Substitutions in a nanobody against a DUF736 protein

The starting design is a 122-residue nanobody modelled against a DUF736 domain-containing protein from Alphaproteobacteria. All structures and binding effects here are computed predictions, with no experimental measurement behind them.

Target sequence: MRRGIVIGRFKLTRQGGWEGEINTLTIQRQIRLVPNDDRVSENAPAFRVMMGWQHVGDAWERQSRSEPFRQYLRVRIDDPLCPISAMLFTDPEDMSARLVLPPPQTRRSQMDAQERGDE

Starting nanobody: QVQLQESGGGLVQAGGSLRLSCAASGTFYRITPMGWYRQAPGKERELVASIMRVGLTHYADSVKGRFTISRDNAKNTVYLQMNSLKPEDTAVYYCAVIAFGLTGSDEPTRYWGQGTQVTVSS

The two are predicted to dock like this:
Amino acid sequence: MRRGIVIGRFKLTRQGGWEGEINTLTIQRQIRLVPNDDRVSENAPAFRVMMGWQHVGDAWERQSRSEPFRQYLRVRIDDPLCPISAMLFTDPEDMSARLVLPPPQTRRSQMDAQERGDE
Amino acid sequence: QVQLQESGGGLVQAGGSLRLSCAASGTFYRITPMGWYRQAPGKERELVASIMRVGLTHYADSVKGRFTISRDNAKNTVYLQMNSLKPEDTAVYYCAVIAFGLTGSDEPTRYWGQGTQVTVSS
């Protein structure tokens, strides 16, 4: 069984957002999740993802539908060479959070043998 | 410099309900998160529920479906609605918050209430 990979650790900011560093083999960047004060609809992202002054992605509140039932932020980073879709899990007891890249889709999702026909 | 005023505890029969409140006052810039902890005799203090200013919530598995946390950001007040109470919910319940002070420091501080007793009888 594979777990997701922690690719960053974040702290709560004074403005109510999150900041930390993403650290992978190809990306080592300070990133901020800035509260989206221009939220005009419930479908708008809760946070903008910023690198310096550059808007590089967005984040949304999400809730798991199965045990364990958890709320988290889905974080999308729109790097054209290495797009990232990750989950930010806040620690409910302190001011930290972990950015987790989910494991790659498994071979089980590929194993619909009727539809494939060649395996 | 944050003071927490808890209320709503007491004695209730199993299956009953209580609503806890905790109002934060004092000198601060921003409070987030807010939450409730509990400690039964002989046990470690445990998180019951927490809520971020933007509404993200977390619940201990033992209270999911029975307890609901909410907050009023204008009043800096957090609430815990406790339904379907069980004797094992008996504990001292503590309000806790993390607050940023008025200075520009990024070092927020955790504050605790003095606790309110909840007793659930069989």

Numbering runs sequentially along each chain, not by an antibody scheme. The nanobody's CDR1 and CDR3 loops meet the target's L12–Q15 stretch, and CDR2 lies against target W18 and Q71–L73. Framework residues, helped by CDR2 and CDR3, cover target P92–M95. Substitutions are always in the nanobody, and each variant is compared with the parent, the best design so far.

Q: The first variant is L56→P + P108→V. L56 in CDR2 lies against target Q71, Y72 and L73, and P108 in CDR3 against target M95. What is the call: keep, cut or indifferent?

A: Indifferent; predicted binding is flat, and the parent stays. P56 touches target Q71 and T90, while V108 still meets target M95. The contacts shift without an evident net gain.

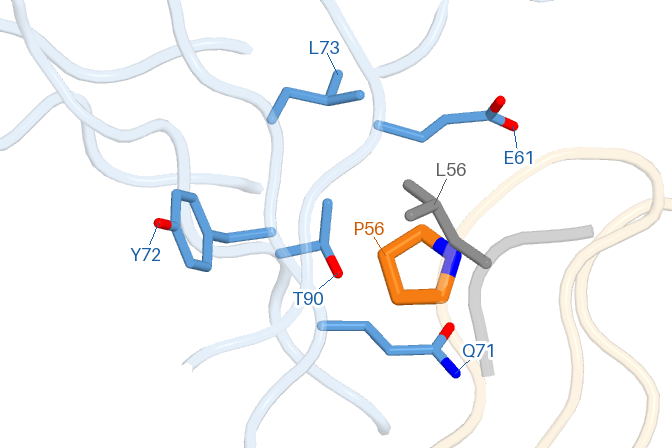
L56→P near target Q71, Y72, L73 and T90, with the old side chain gray, the new one orange and target residues blue. Here and below, any dashes link polar atoms that lie close in one sampled model; the description keeps to bonds found in a majority of the models.

Q: How does F100→L fare against the parent? F100 in CDR3 rests on target L12, T13 and R14.

A: It is predicted to fare far worse, and no reliable binding pose emerges. Leucine is also hydrophobic, so phenylalanine's particular size and shape probably matter here.

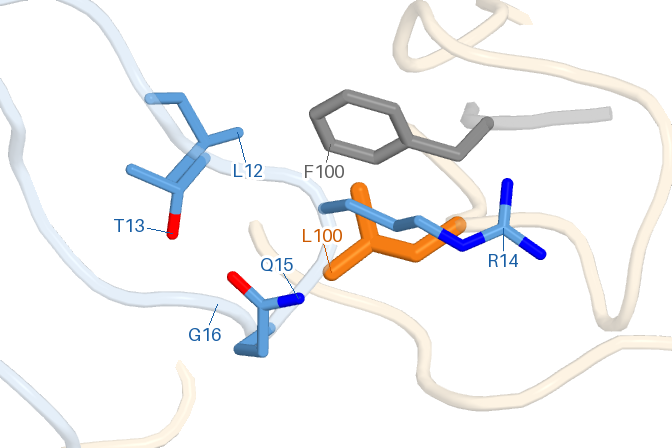
F100→L beside target L12 through G16.

Q: Does V54→L + F100→Y + T103→S strengthen binding? V54 in CDR2 grazes target F47 and E61, F100 covers target L12–R14, and T103 hydrogen-bonds through its backbone to target R14.

A: No, predicted binding gets much weaker, and the nanobody cannot be placed with confidence. Tyrosine's hydroxyl may fit poorly, but the other substitutions could share the blame.

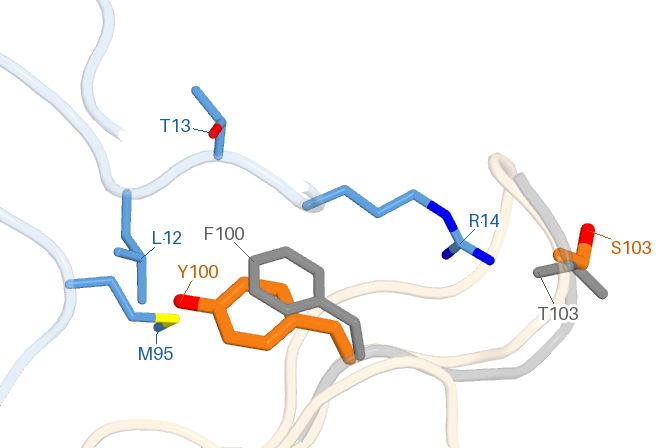
F100→Y + T103→S, laid onto the parent's pose, near target L12, T13, R14 and M95.

Q: With G101→V, is binding tightened or loosened? The backbone of G101 in CDR3 hydrogen-bonds to target R14.

A: Seemingly neither in the model, so the parent stands. V101 keeps the bond, which needs no side chain. Elsewhere, R30 moves its hydrogen bond from the backbone of target R14 to that of Q15, P33 meets target L12, and T103 loses its bond.

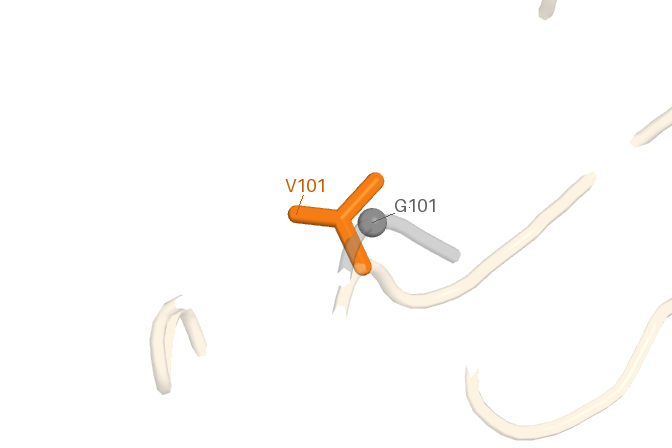
G101→V, with no target residue close enough to be drawn.

Q: Keep, cut or indifferent on H58→Y + G101→P + T103→S? H58 in CDR2 sits on target P92, and the other two make backbone hydrogen bonds to target R14.

A: Keep; predicted binding improves, and this becomes the parent. Y58 stays on target P92 and P101 retains its bond, while S103 only brushes target R14. Aromatic rings pair well with proline, and a proline at 101 may stiffen CDR3, but neither effect is isolated.

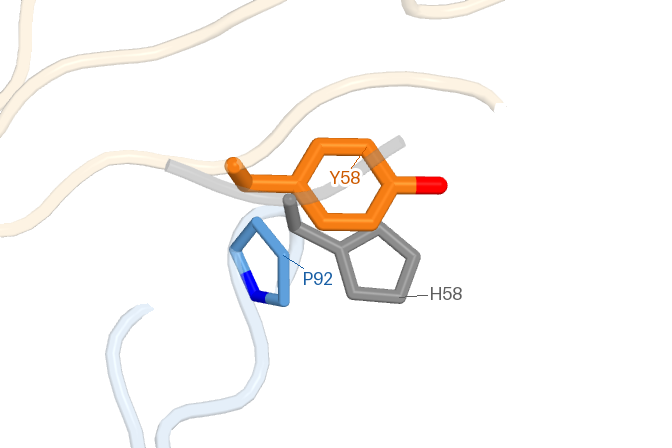
H58→Y beside target P92.

Q: How does T32→V + P33→M + S103→T compare with the parent? In CDR1, T32 touches target L12 and G16, and P33 touches target L12; S103 skims target R14.

A: It is predicted to fare better and is carried forward. V32 keeps the same partners, M33 lightly touches target P92, and the restored T103 has no lasting contact. Replacing a hydroxyl with a methyl may suit the nonpolar target L12, though the credit belongs to the set.

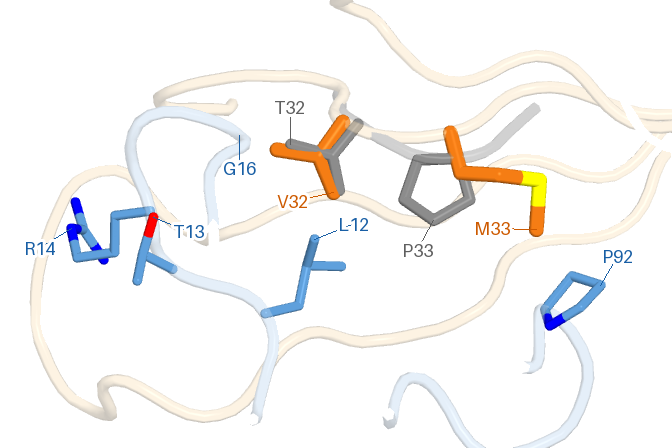
T32→V + P33→M near target L12, G16 and P92.

Q: Does R30→S strengthen binding? In this parent, R30 of CDR1 leans on target Q15.

A: Yes, it strengthens predicted binding and joins the parent. S30 hydrogen-bonds to the backbone of target R14, although Y58 slips off target P92. A short polar side chain probably makes this bond easily, without bringing another positive charge near the target's arginine.

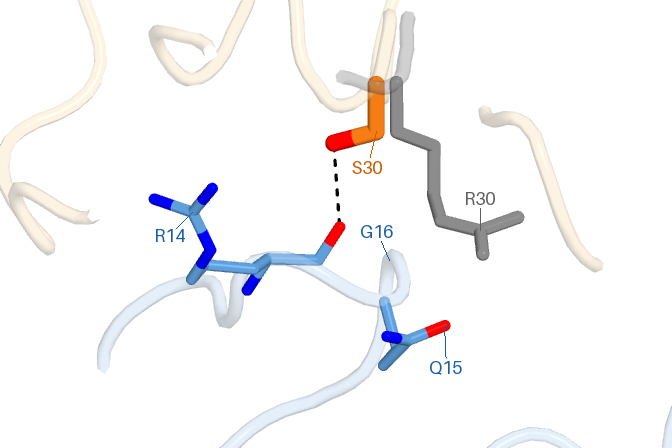
R30→S beside target R14, Q15 and G16.

Q: Does I98→L + P108→K tighten or loosen binding? Both CDR3 residues currently contact target M95.

A: It tightens, by the look of the prediction, giving a new parent. L98 and K108 both lie against target D94. M52 moves from target L12 to M95 and Y58 regains target P92, while V54 loses target F47 and R110 its bond to target P92. Lysine may complement the acidic target E93 and D94, though no salt bridge appears and the substitutions are not separated.

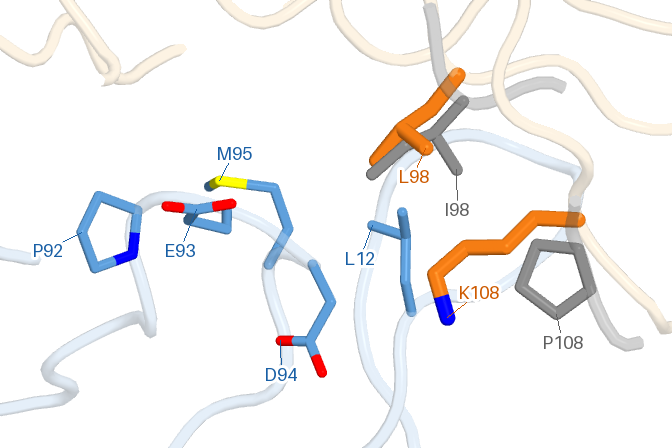
I98→L + P108→K near target L12 and P92 through M95.

Q: What is the call on L56→T + G104→P + K108→R? L56 now nestles among target W18, E61 and Q71–L73, G104 in CDR3 grazes target R14, and K108 meets target D94.

A: Cut; predicted binding worsens sharply. T56 hydrogen-bonds to target E61, R108 bonds to the backbone of target D94, and P104 remains peripheral. The new bonds may not repay the loss of leucine's packing, and Y37 also leaves target E93.

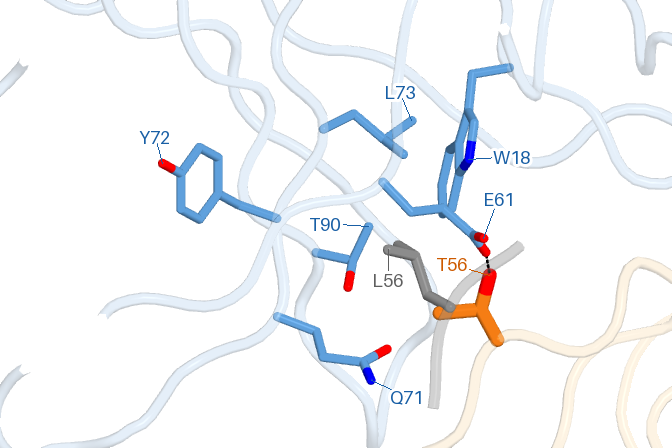
L56→T near target W18, E61 and Q71 through L73.

Q: How does R53→L + L56→Y + F100→I fare? R53 in CDR2 forms a salt bridge with target D37 and bonds to the backbone of target Q15. L56 sits by target W18 and L73, and F100 on target L12–R14.

A: Far worse in the prediction, with no dependable pose. The variant removes a charge pair and reshapes hydrophobic side chains in different loops, so the damage cannot be apportioned.

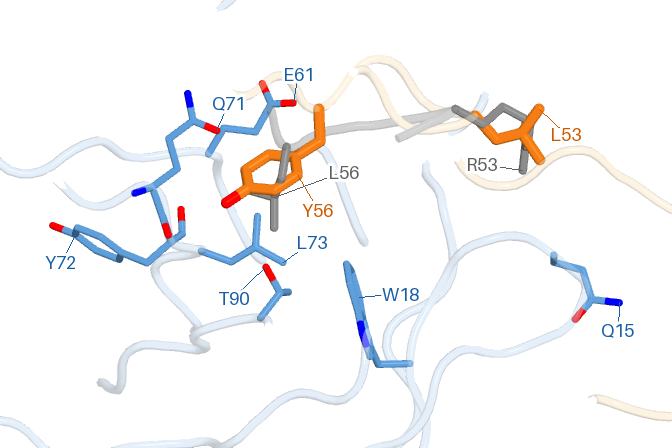
L56→Y + R53→L near target Q15, W18, E61 and L73.

Q: Does L56→P on its own strengthen binding? The leucine touches target W18, E61, Q71, Y72 and L73.

A: No, predicted binding gets weaker. P56 keeps only target Q71 and L73, and farther away L98 and K108 leave target D94. The same substitution was neutral alongside P108→V, so its cost seems to depend on context; here leucine has broader contacts to lose.

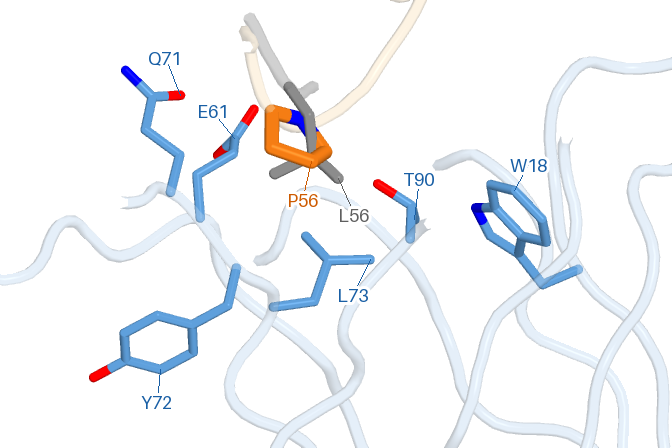
L56→P beside target W18, E61 and Q71 through L73.

Q: With R53→H + L56→H + T103→Q, is binding tightened or loosened? R53 holds target Q15 and D37, L56 occupies the patch around target W18, and T103 has no regular partner.

A: Greatly loosened, going by the model, which finds no convincing pose. Histidine is shorter than arginine, usually uncharged and more polar than leucine, so either CDR2 substitution could contribute.

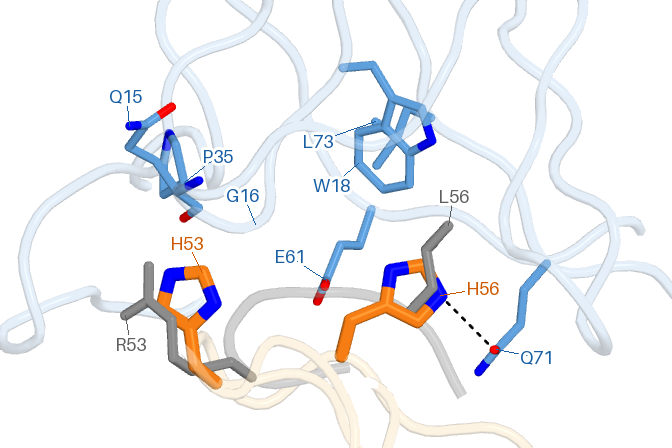
L56→H + R53→H near target Q15, W18, E61 and L73.

Q: Keep, cut or indifferent on L98→S? The leucine rests against target D94.

A: Cut; predicted binding worsens greatly. S98 makes no sustained target contact, and K108's new bond to the backbone of target D94 does not compensate. A sizeable nonpolar side chain probably fills space here and may also support CDR3.

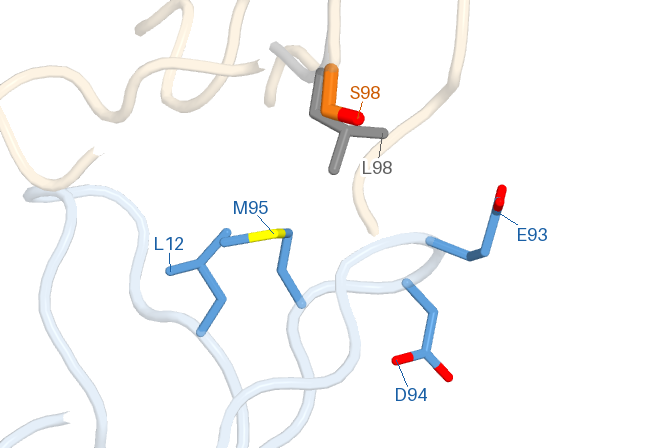
L98→S near target L12, E93, D94 and M95.

Q: How does G55→D fare against the parent? G55 in CDR2 lies just within reach of target F47, E61 and Q71.

A: It is predicted to fare far worse. D55 brushes target E61 and Q71, and neighbouring V54 shifts from target P35 to F47. The loop may need glycine's small size or flexibility, and repulsion from target E61 could add to the cost.

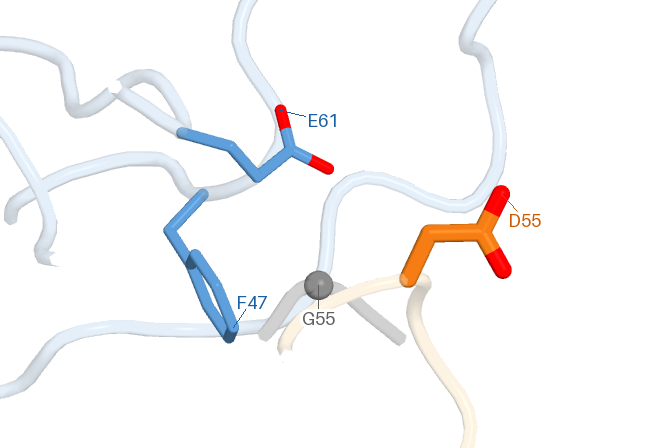
G55→D beside target F47 and E61.

Q: Does Y29→R + S30→Y + P101→D strengthen binding? All three meet target R14: Y29 by packing, S30 by bonding to its backbone, and P101 through its own backbone.

A: No, predicted binding gets far weaker, and the pose becomes uncertain. Placing arginine near arginine and bulk at a small serine's position are plausible causes, but no substitution is tested alone.

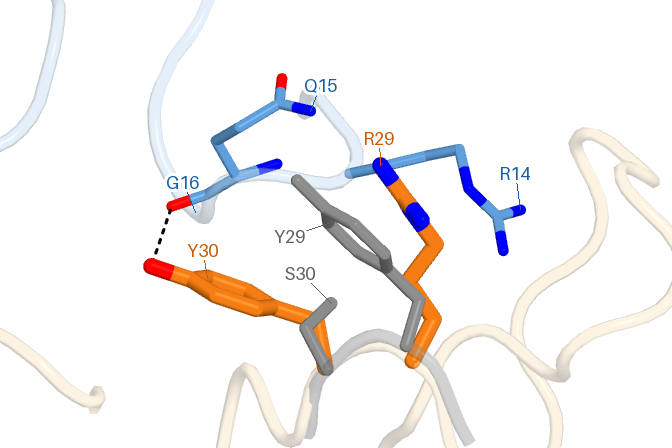
S30→Y + Y29→R near target R14, Q15 and G16.

Q: With D106→P, is binding tightened or loosened? D106 in CDR3 makes only glancing contact with target R14.

A: Much loosened, by the look of the model. P106 is just as peripheral, but F100 loses target L12, L98 shifts from target D94 to M95, and M52 leaves target M95. Proline may distort the loop, and losing a negative charge near target R14 could matter too.

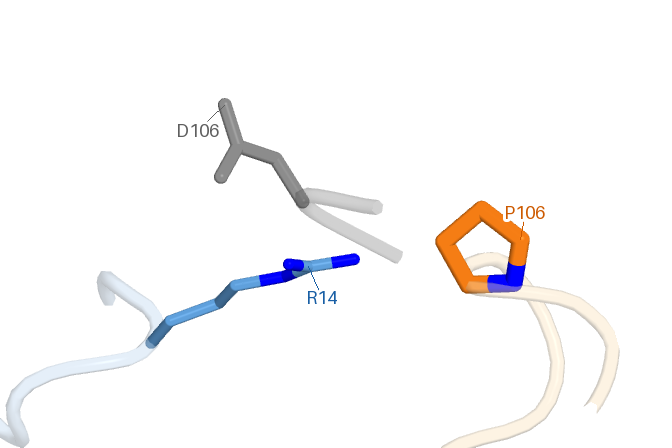
D106→P near target R14, with the parent laid onto the new pose.

Q: What is the call on R53→Y + G55→R? R53 links to target Q15 and D37, while G55 skirts target F47, E61 and Q71.

A: Cut; predicted binding worsens steeply. R55 forms a salt bridge with target E61, but Y53 only grazes target D37. V54 loses target P35, and L56 loses target Y72. The new charge pair apparently cannot make up for losing the old one and disturbing the loop.

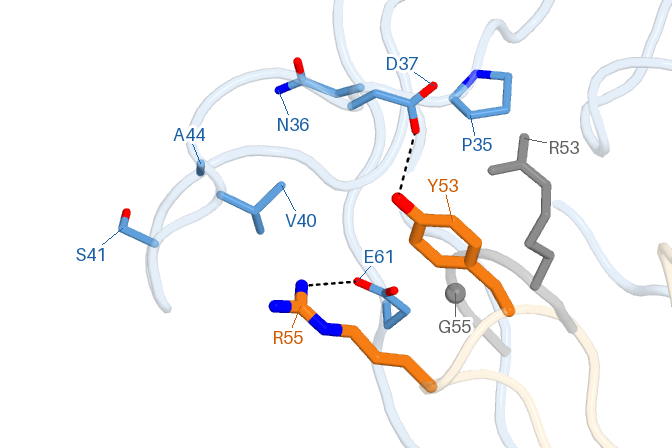
G55→R + R53→Y near target P35, D37 and E61.

Q: How does S50→W + T57→G + G104→T fare? In CDR2, S50 brushes target P92 and T57's backbone bonds to target Q71; G104 skims target R14.

A: It is predicted to fare worse, so the parent stays. W50 packs against target P92 and M95 and bonds to the former's backbone, G57 keeps its bond, and T104 remains marginal. However, Y37 loses target E93, while L98 and K108 lose target D94. The bulky tryptophan may displace these contacts, though it is not isolated.

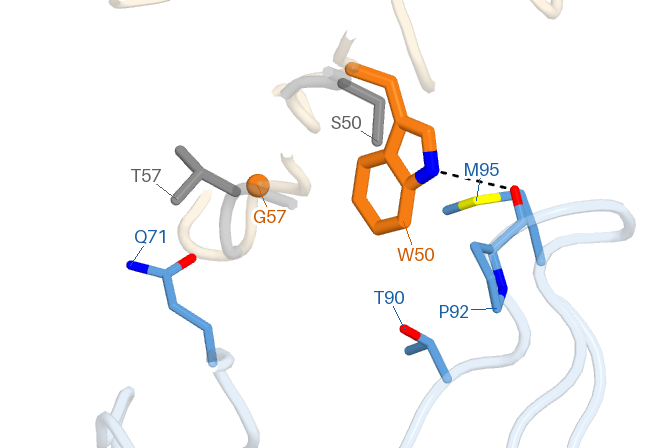
S50→W + T57→G near target Q71, T90, P92 and M95.

The best design overall carries R30→S + T32→V + P33→M + H58→Y + I98→L + G101→P + P108→K. It is predicted to bind far better than the start, with a confidently modelled interface.

Final nanobody: QVQLQESGGGLVQAGGSLRLSCAASGTFYSIVMMGWYRQAPGKERELVASIMRVGLTYYADSVKGRFTISRDNAKNTVYLQMNSLKPEDTAVYYCAVLAFPLTGSDEKTRYWGQGTQVTVSS

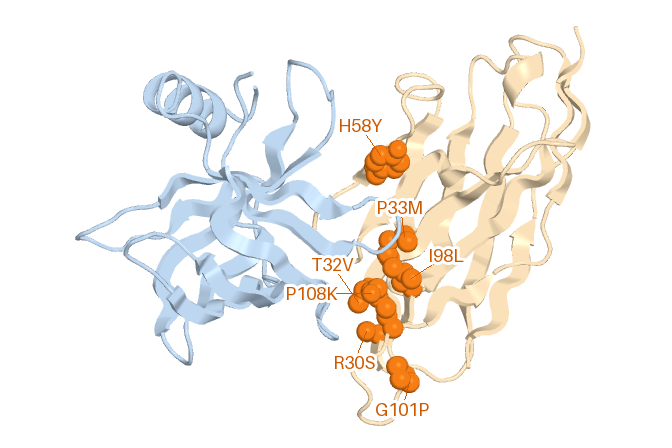
The final complex, with the target pale blue, the nanobody pale orange and side chains that differ from the start as orange spheres.

Around target L12–G16, the predictions favor phenylalanine at 100 and a small polar serine at 30, with Y29 and nonpolar V32 packing alongside. The backbones of P101 and S105 also bond to target R14.

In CDR2, they favor R53 paired with target D37, glycine at 55, and leucine at 56 against target W18 and Q71–L73. The evidence for R53 comes only from combined substitutions.

Along target P92–M95, the favored design has aromatic Y58, hydrophobic M33, M52 and L98, and positive K108. Framework Y37 and L47, together with R110, also hold this stretch but were never varied.

The predictions argue against replacing F100, shrinking L98 to serine, putting a charge at 55 or placing proline at 106. They also discourage trading established packing for a new hydrogen bond or salt bridge, and assuming that a residue with little target contact is free to change.